# Fitting a nanobody to a PadR family regulator

How can one binder suit a surface that is acidic in one place, basic in another, and studded with aromatic rings and prolines? Charged groups need compatible partners, while rings need side chains shaped to lie against them. That is the problem posed by this site on a PadR family transcriptional regulator from Clostridia.

The target sequence, possibly one domain of the protein, is: MDHGSGHRHGDCKCAGAPMERFVQPCLLLLLHRQSTHGYDLIHSLEEFGFTDNEADPGTVYRNLRRMEEEGLVSSRWETGGGGPAKRLYRLTPEGEELLHAWAESVEHNKQRLENFLSRYRREFNTGG

The starting nanobody is: EVQLVESGGGLVQAGGSLRLSCVASGIDFVNSALAWYRQPPGNERDWVATIKLSNIKYADSVKGRFTVSRDNAKNTLYLQMNSLEPEDTATYYCWDMDHEIWGQGTLVTVSS

Structure prediction before any mutation:
Amino acid sequence: MDHGSGHRHGDCKCAGAPMERFVQPCLLLLLHRQSTHGYDLIHSLEEFGFTDNEADPGTVYRNLRRMEEEGLVSSRWETGGGGPAKRLYRLTPEGEELLHAWAESVEHNKQRLENFLSRYRREFNTGG
Amino acid sequence: EVQLVESGGGLVQAGGSLRLSCVASGIDFVNSALAWYRQPPGNERDWVATIKLSNIKYADSVKGRFTVSRDNAKNTLYLQMNSLEPEDTATYYCWDMDHEIWGQGTLVTVSS
């Protein structure tokens, strides 16, 4: 209440949703490792620290659909021996190129954030 | 032909409980990845819960109040909703993630 330490301004969606933007490169990386189905991708996103709300099925399928429209992934219906078909997703060569560009961008941003934290720590003399 | 049919919706007072059912046909029910979503009036569909085999996940807004279960012999997915609040008022849908098929929905109205 008074000690409202937290969630007044920048922690709403107006500061962006950094993890949501990170869903795409993580999906590309997972598909580089193995072509697979949408549920498996949703489950595997836990490896990157997404909460269940950040990687809910709707969010993941919207990303997959967008990436397919852009030629970054492709899919086909696959029957597993007589049952109803499941959609198998795979990385395209253009998707792999984008994955490498993402890795460079992420490294650059990591260095910028560390630079900020280094200056912050010096300014406030925190041992952190 | 994949088909999902929800039922069990209705009017309930705040603090009450309801159990929704989703009967599935045309799928390998035991191995299917299934979800509950809800659409409050005038809003987009919100994720509620996901189930695949023994792996069950819930949206933060329903954790501790809603429980997903299923009966494989009846090809039926359940959503037990307890401690209902007016904000839970919505049309509830089940969704088959593998086939990308939605049910027709069942309306839940929580009155104060």
């Amino acid at each position: 209440m008074d000690h409202g330490s937290g969630h007044r301004h920048g922690d709403c969606k107006c500061a962006g949703a950094p993890m949501e933007r990170f869903v795409q490169p993580c999906l590309l990386l997972l598909l580089h490792r193995q072509s697979t189905h949408g549920y498996d991708l949703i489950h595997s996103l836990e490896e990157f620290g997404f909460t269940d709300n950040e990687a809910d099925p709707g969010t993941v399928y919207r990303n997959l659909r967008r990436m397919e429209e852009e030629g970054l992934v492709s899919s086909r219906w696959e029957t597993g021996g007589g049952g109803p078909a499941k959609r198998l997703y795979r990385l395209t060569p253009e998707g792999e190129e984008l994955l490498h560009a993402w890795a460079e961008s992420v490294e650059h941003n990591k260095q910028r954030l560390e630079n900020f934290l280094s200056r912050y720590r010096r300014e406030f003399n925190t041992g952190g | 032909e994949v088909q999902l049919v929800e039922s069990g919706g209705g009017l309930v007072q705040a603090g009450g409980s309801l159990r929704l059912s989703c009967v599935a046909s045309g799928i390998d029910f035991v191995n299917s990845a299934l979800a509950w979503y809800r659409q409050p009036p005038g809003n987009e569909r919100d994720w509620v819960a996901t189930i695949k085999l023994s792996n069950i996940k819930y949206a933060d807004s329903v954790k501790g109040r809603f429980t997903v279960s299923r009966d494989n012999a009846k090809n039926t997915l359940y959503l037990q909703m307890n401690s209902l609040e007016p904000e839970d008022t919505a049309t509830y849908y089940c969704w088959d993630m593998d086939h990308e098929i939605w049910g027709q929905g069942t309306l839940v109205t929580v009155s104060s």

Every structure and every verdict on binding here comes from computation rather than experiment. Numbering runs sequentially along each chain, without an antibody numbering scheme. Mutations are always in the nanobody, and each mutant is compared with the working design, the best so far.

## CDR2, CDR3 and the charged surfaces

The first mutant combines Y58A and E100K. Y58, in CDR2, has no steady contact, while E100, in CDR3, rests on the target's Y61 and forms salt bridges with its R65 and R87. Is the pair expected to raise or lower affinity?

It is expected to lower it sharply, and no reliable bound arrangement emerges. A lysine facing two arginines probably turns attraction into repulsion, though losing the tyrosine may also matter.

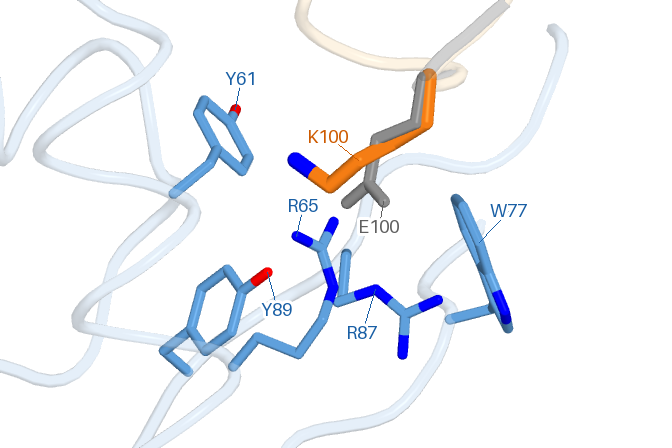
E100K is shown on the earlier design's pose near the target's Y61, R65 and R87, with the old side chain gray, the new one orange and target residues blue. Each close-up shows one of several predicted models, with close polar atoms joined by dashes; the text counts only contacts that most of the models share.

A59, in CDR2, only grazes the target's N53. Would A59L impair recognition?

Yes, recognition is predicted to suffer, and the mutant's placement is uncertain. There may be little room for a larger side chain here.

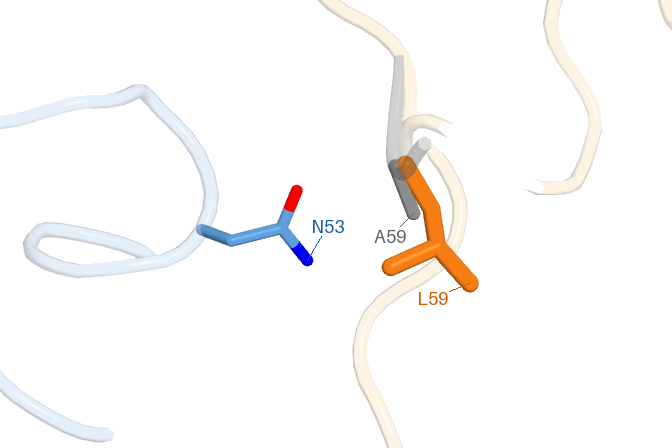
A59L is laid onto the earlier design's pose beside the target's N53.

W95, in CDR3, lies against the target's P57 and Y61. Does W95H give the target a stronger partner?

No, the prediction is a far weaker one, with no dependable binding geometry. Histidine is smaller and more polar, so it probably cannot replace the broad face that tryptophan offers these rings.

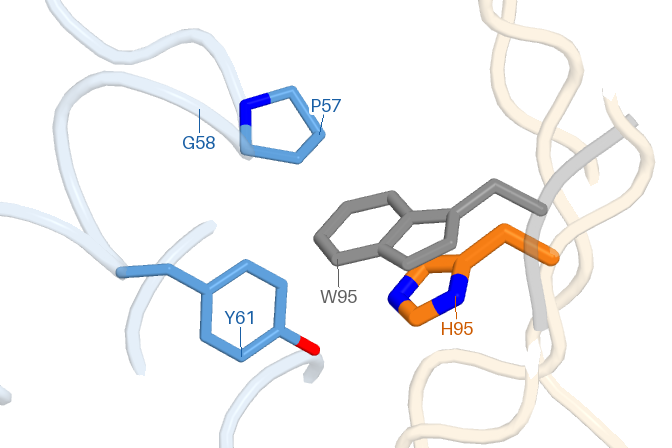
W95H is shown with the target's P57, G58 and Y61.

Next come K57T and H99A together. K57, in CDR2, forms salt bridges with the target's E46 and D52, while H99, in CDR3, leans on the target's loop at P84 and A85. Which way is affinity expected to move?

It is expected to stay about level, so the working design stands. T57 touches the target's D52 without either salt bridge, and A99 just brushes its W77. Both changes could be harmless, or one could offset the other.

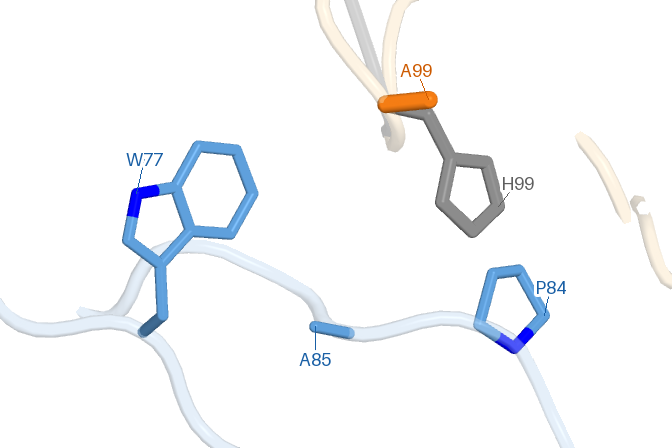
H99A is shown with the target's W77, P84 and A85.

## Around the target's P57, Y61 and Y39

M97, in CDR3, touches the target's Y39, P57 and Y61, and has a backbone hydrogen bond to Y61. Is it true that M97L would impair recognition?

No, recognition is predicted to improve, and M97L enters the working design. Leucine keeps the hydrogen bond but packs only against the target's P57, while the binder's E100 gains contact with the target's W77. Since leucine has fewer packing partners, the benefit may come from a less flexible side chain that fits more neatly.

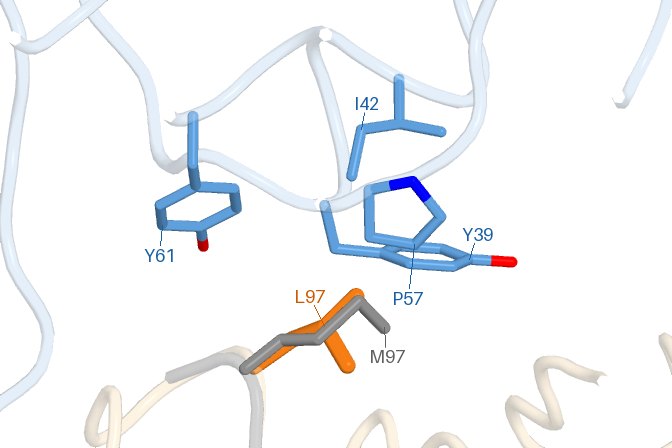
M97L is shown among the target's Y39, I42, P57 and Y61.

Two CDR2 mutations follow, K52D and Y58G. The binder's K52 rests on the target's Y39, and its Y58 now skims the target's N53. Does this pair make a stronger partner?

It makes a much weaker one in the model, which finds no convincing placement. Aspartate lacks lysine's long hydrocarbon stem for lying along a ring, and glycine may loosen the backbone. Either could be responsible.

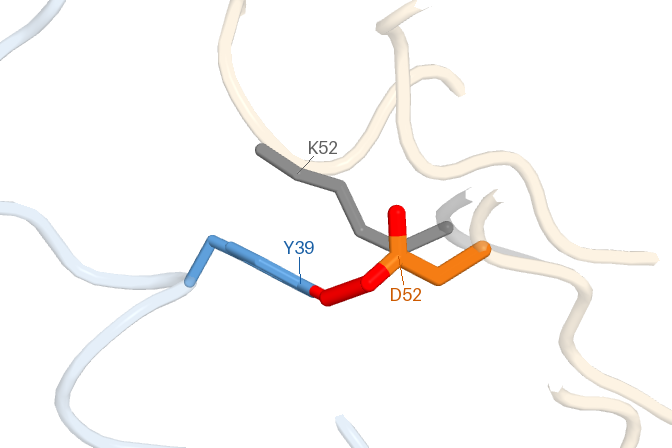
K52D is shown beside the target's Y39.

In the working design, W95 covers the target's P57, G58 and Y61. Should W95I enhance or reduce affinity?

A large reduction is expected. Isoleucine makes no steady contact, and the binder's E100 loses its contact with the target's W77. Taken with histidine, this suggests that neither a small ring nor nonpolar character alone can substitute for tryptophan's reach.

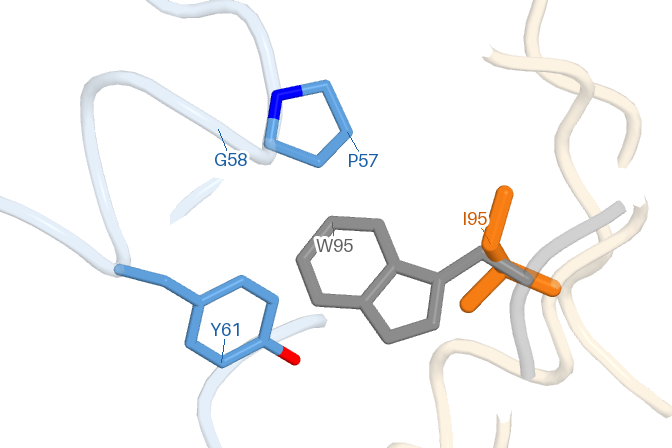
W95I is shown with the target's P57, G58 and Y61.

L97 sits against the target's P57, with a backbone hydrogen bond to its Y61. Would L97H harm recognition?

Yes, the predicted harm is severe, and the complex has no reliable geometry. A rigid, polar ring probably suits this spot poorly compared with leucine or methionine.

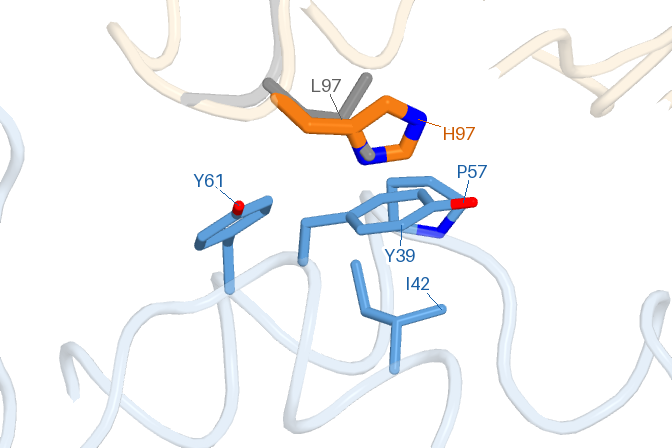
L97H is shown among the target's Y39, I42, P57 and Y61.

## The CDRs near the target's Y39 and P84

Now take A33P with Y58H. A33, in CDR1, touches the target's Y39, while Y58 has only its faint contact with the target's N53. Could this mutant be a stronger partner?

Yes, it is predicted to be stronger, and both mutations are carried forward. P33 still meets the target's Y39, and H58 has no steady contact. Proline may stiffen CDR1 and nestle against the aromatic ring, but the contacts do not reveal which mutation helps.

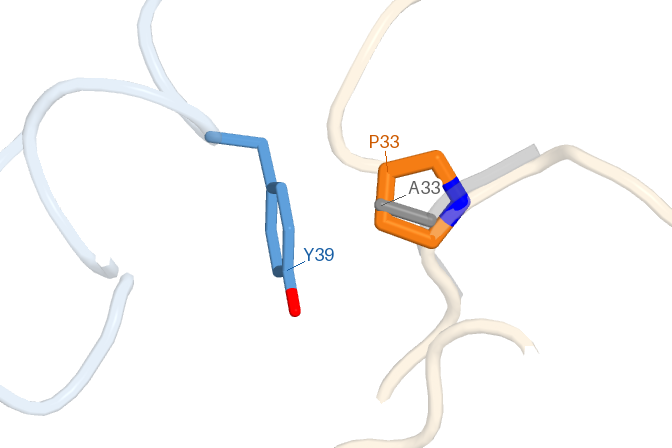
A33P is shown beside the target's Y39.

L97V and D98M alter neighbors in CDR3. L97 has its contacts with the target's P57 and Y61, and D98 forms a salt bridge with the target's K86. Is affinity expected to rise or fall?

It is expected to fall. V97 keeps leucine's contacts, both new residues touch the target's Y39, and M98 lies against its K86 without a salt bridge. In the binder's framework, D60 gains a hydrogen bond to the target's N53, while W47 loses contact with the target's P57. The lost charge pair or valine's shorter shape may outweigh the additions.

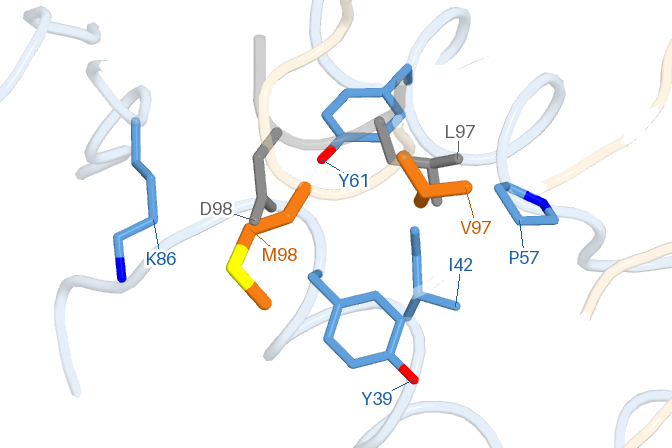
L97V and D98M are shown with the target's Y39, I42, P57, Y61 and K86.

H99 now rests on the target's P84 alone. Would H99T impair recognition?

On the contrary, the model predicts better recognition, and H99T joins the working design. Threonine keeps that contact, and the binder's I27, in CDR1, now reaches P84 too. A smaller residue may let the target's loop settle closer.

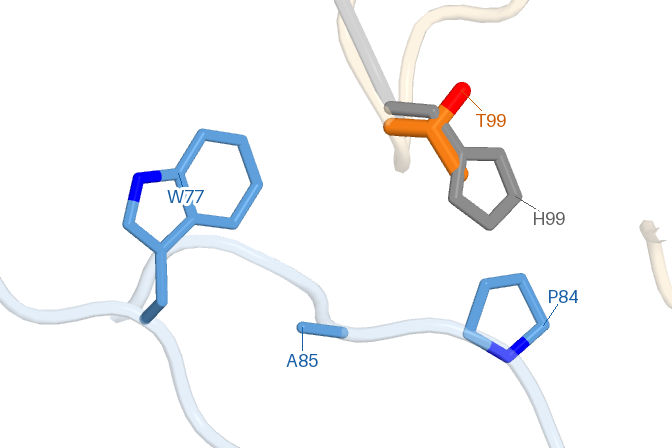
H99T is shown with the target's W77, P84 and A85.

The binder's P33 and K52 both lie against the target's Y39. Does combining P33W with K52L give a stronger partner?

No, a far weaker one is predicted, without a trustworthy placement. Tryptophan may crowd the tyrosine, and branched leucine may fit less well than slender lysine. Their effects cannot be separated.

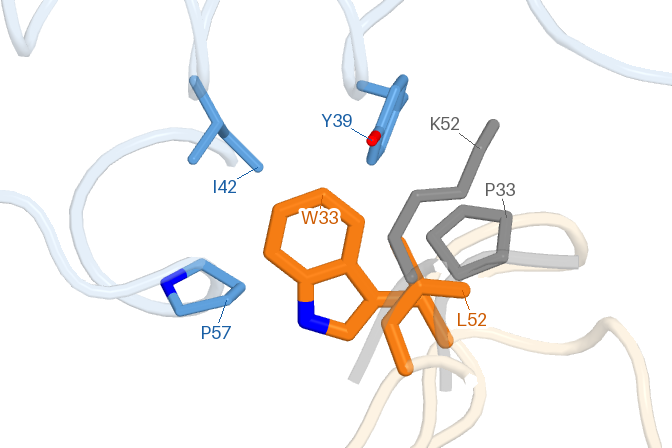
P33W and K52L are shown with the target's Y39, I42 and P57.

Consider I27P with A59Y. I27 touches the target's P84, and A59 is barely within reach of its N53. Is this expected to enhance or reduce affinity?

It is expected to reduce it greatly. P27 meets the target's G83 instead, and Y59 presses on its N53. The binder's D60 trades its packing and backbone hydrogen bond with N53 for a different hydrogen bond, while its E100 gains one to the target's Y89. Bulk at 59 may disturb the fit, as leucine suggested, but proline could also distort CDR1.

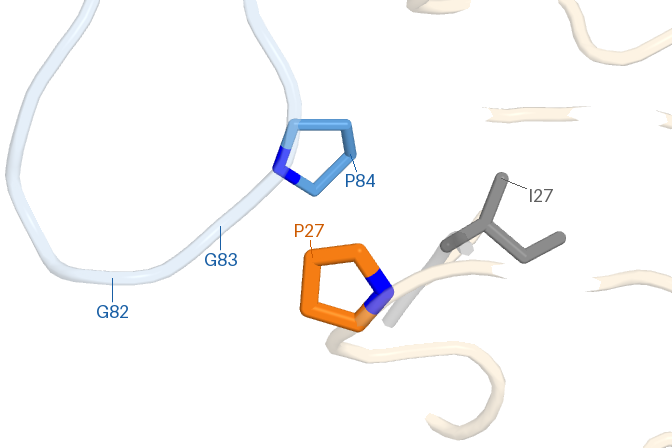
I27P is shown with the target's G82, G83 and P84.

## The acidic patch and the neighboring helix

The binder's K57 pairs with the target's E46 and D52. Would K57N hurt recognition?

Yes, recognition is predicted to weaken. Asparagine touches the target's D52 and hydrogen bonds to it, but both salt bridges disappear. Positive charge probably helps here. K57T also removed that charge with no net loss, but the accompanying H99A may have compensated.

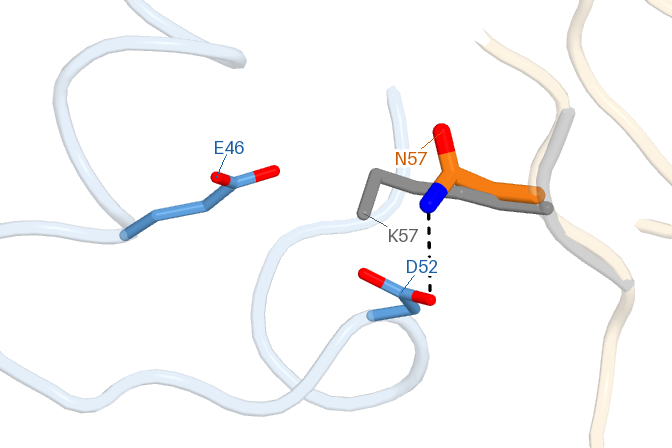
K57N is shown with the target's E46 and D52.

L97 still contacts the target's P57 and Y61. Does L97T offer a stronger partner?

No, the computed result is a much weaker one. Threonine retains both contacts, yet the binder's D60 and E100 lose their packing against the target's N53 and W77, respectively. A short, polar side chain may seat the whole interface less well.

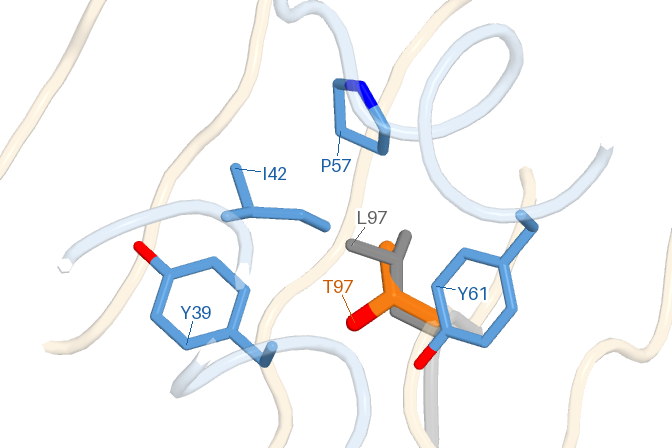
L97T is shown among the target's Y39, I42, P57 and Y61.

L97W replaces the same leucine beside the target's P57 and Y61. What is expected to happen to affinity?

It is expected to drop steeply, and no clear bound arrangement is found. Tryptophan is probably too large for a space that accepts leucine and methionine.

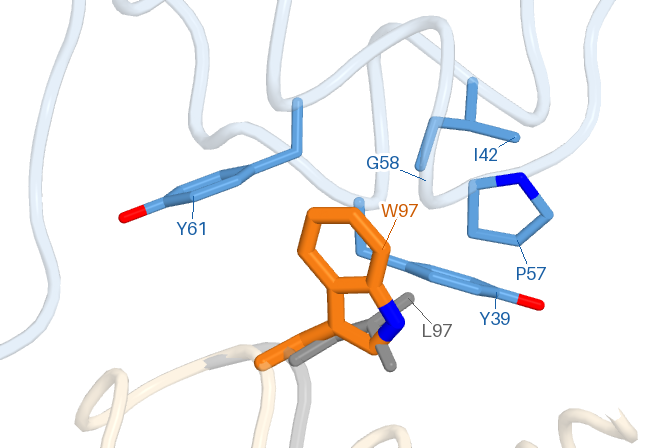
L97W is shown among the target's Y39, I42, P57, G58 and Y61.

## The whole interface

The best design carries A33P, Y58H, M97L and H99T. It is predicted to bind far better than the starting nanobody, with a confidently modelled interface.

Its sequence is: EVQLVESGGGLVQAGGSLRLSCVASGIDFVNSPLAWYRQPPGNERDWVATIKLSNIKHADSVKGRFTVSRDNAKNTLYLQMNSLEPEDTATYYCWDLDTEIWGQGTLVTVSS

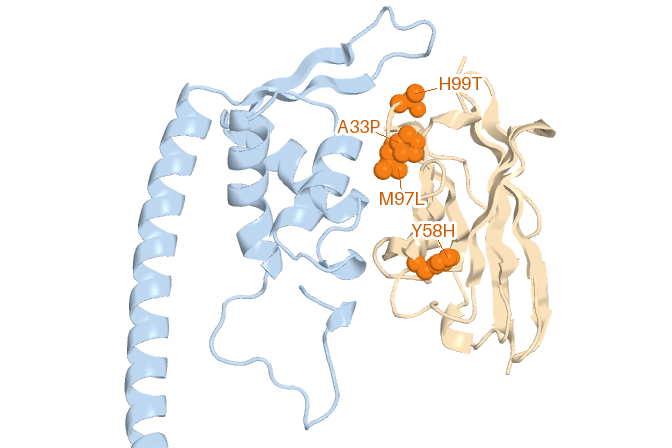
The final complex is shown with the target pale blue, the binder pale orange and the side chains that differ from the start as orange spheres.

So what does this target want? Against its P57 and Y61, the predictions favor a broad aromatic side chain at binder position 95 and a medium, nonpolar one at 97, with leucine the best tried. They favor a compact threonine at 99, which shares the target's P84 with the binder's I27. The binder's P33 and K52 cover the target's Y39, though neither was tested alone.

The favored designs also match charges, with the binder's K57 facing the target's E46 and D52. Less directly, the predictions support keeping the acidic D98 and E100 near the target's K86 and R87. The framework's Y37, W47 and D60, never mutated, meet the target between D52 and G58.

The predictions argue against shrinking binder position 95, putting polar or bulky residues at 97, enlarging 59 and, more tentatively, placing a positive charge at 100.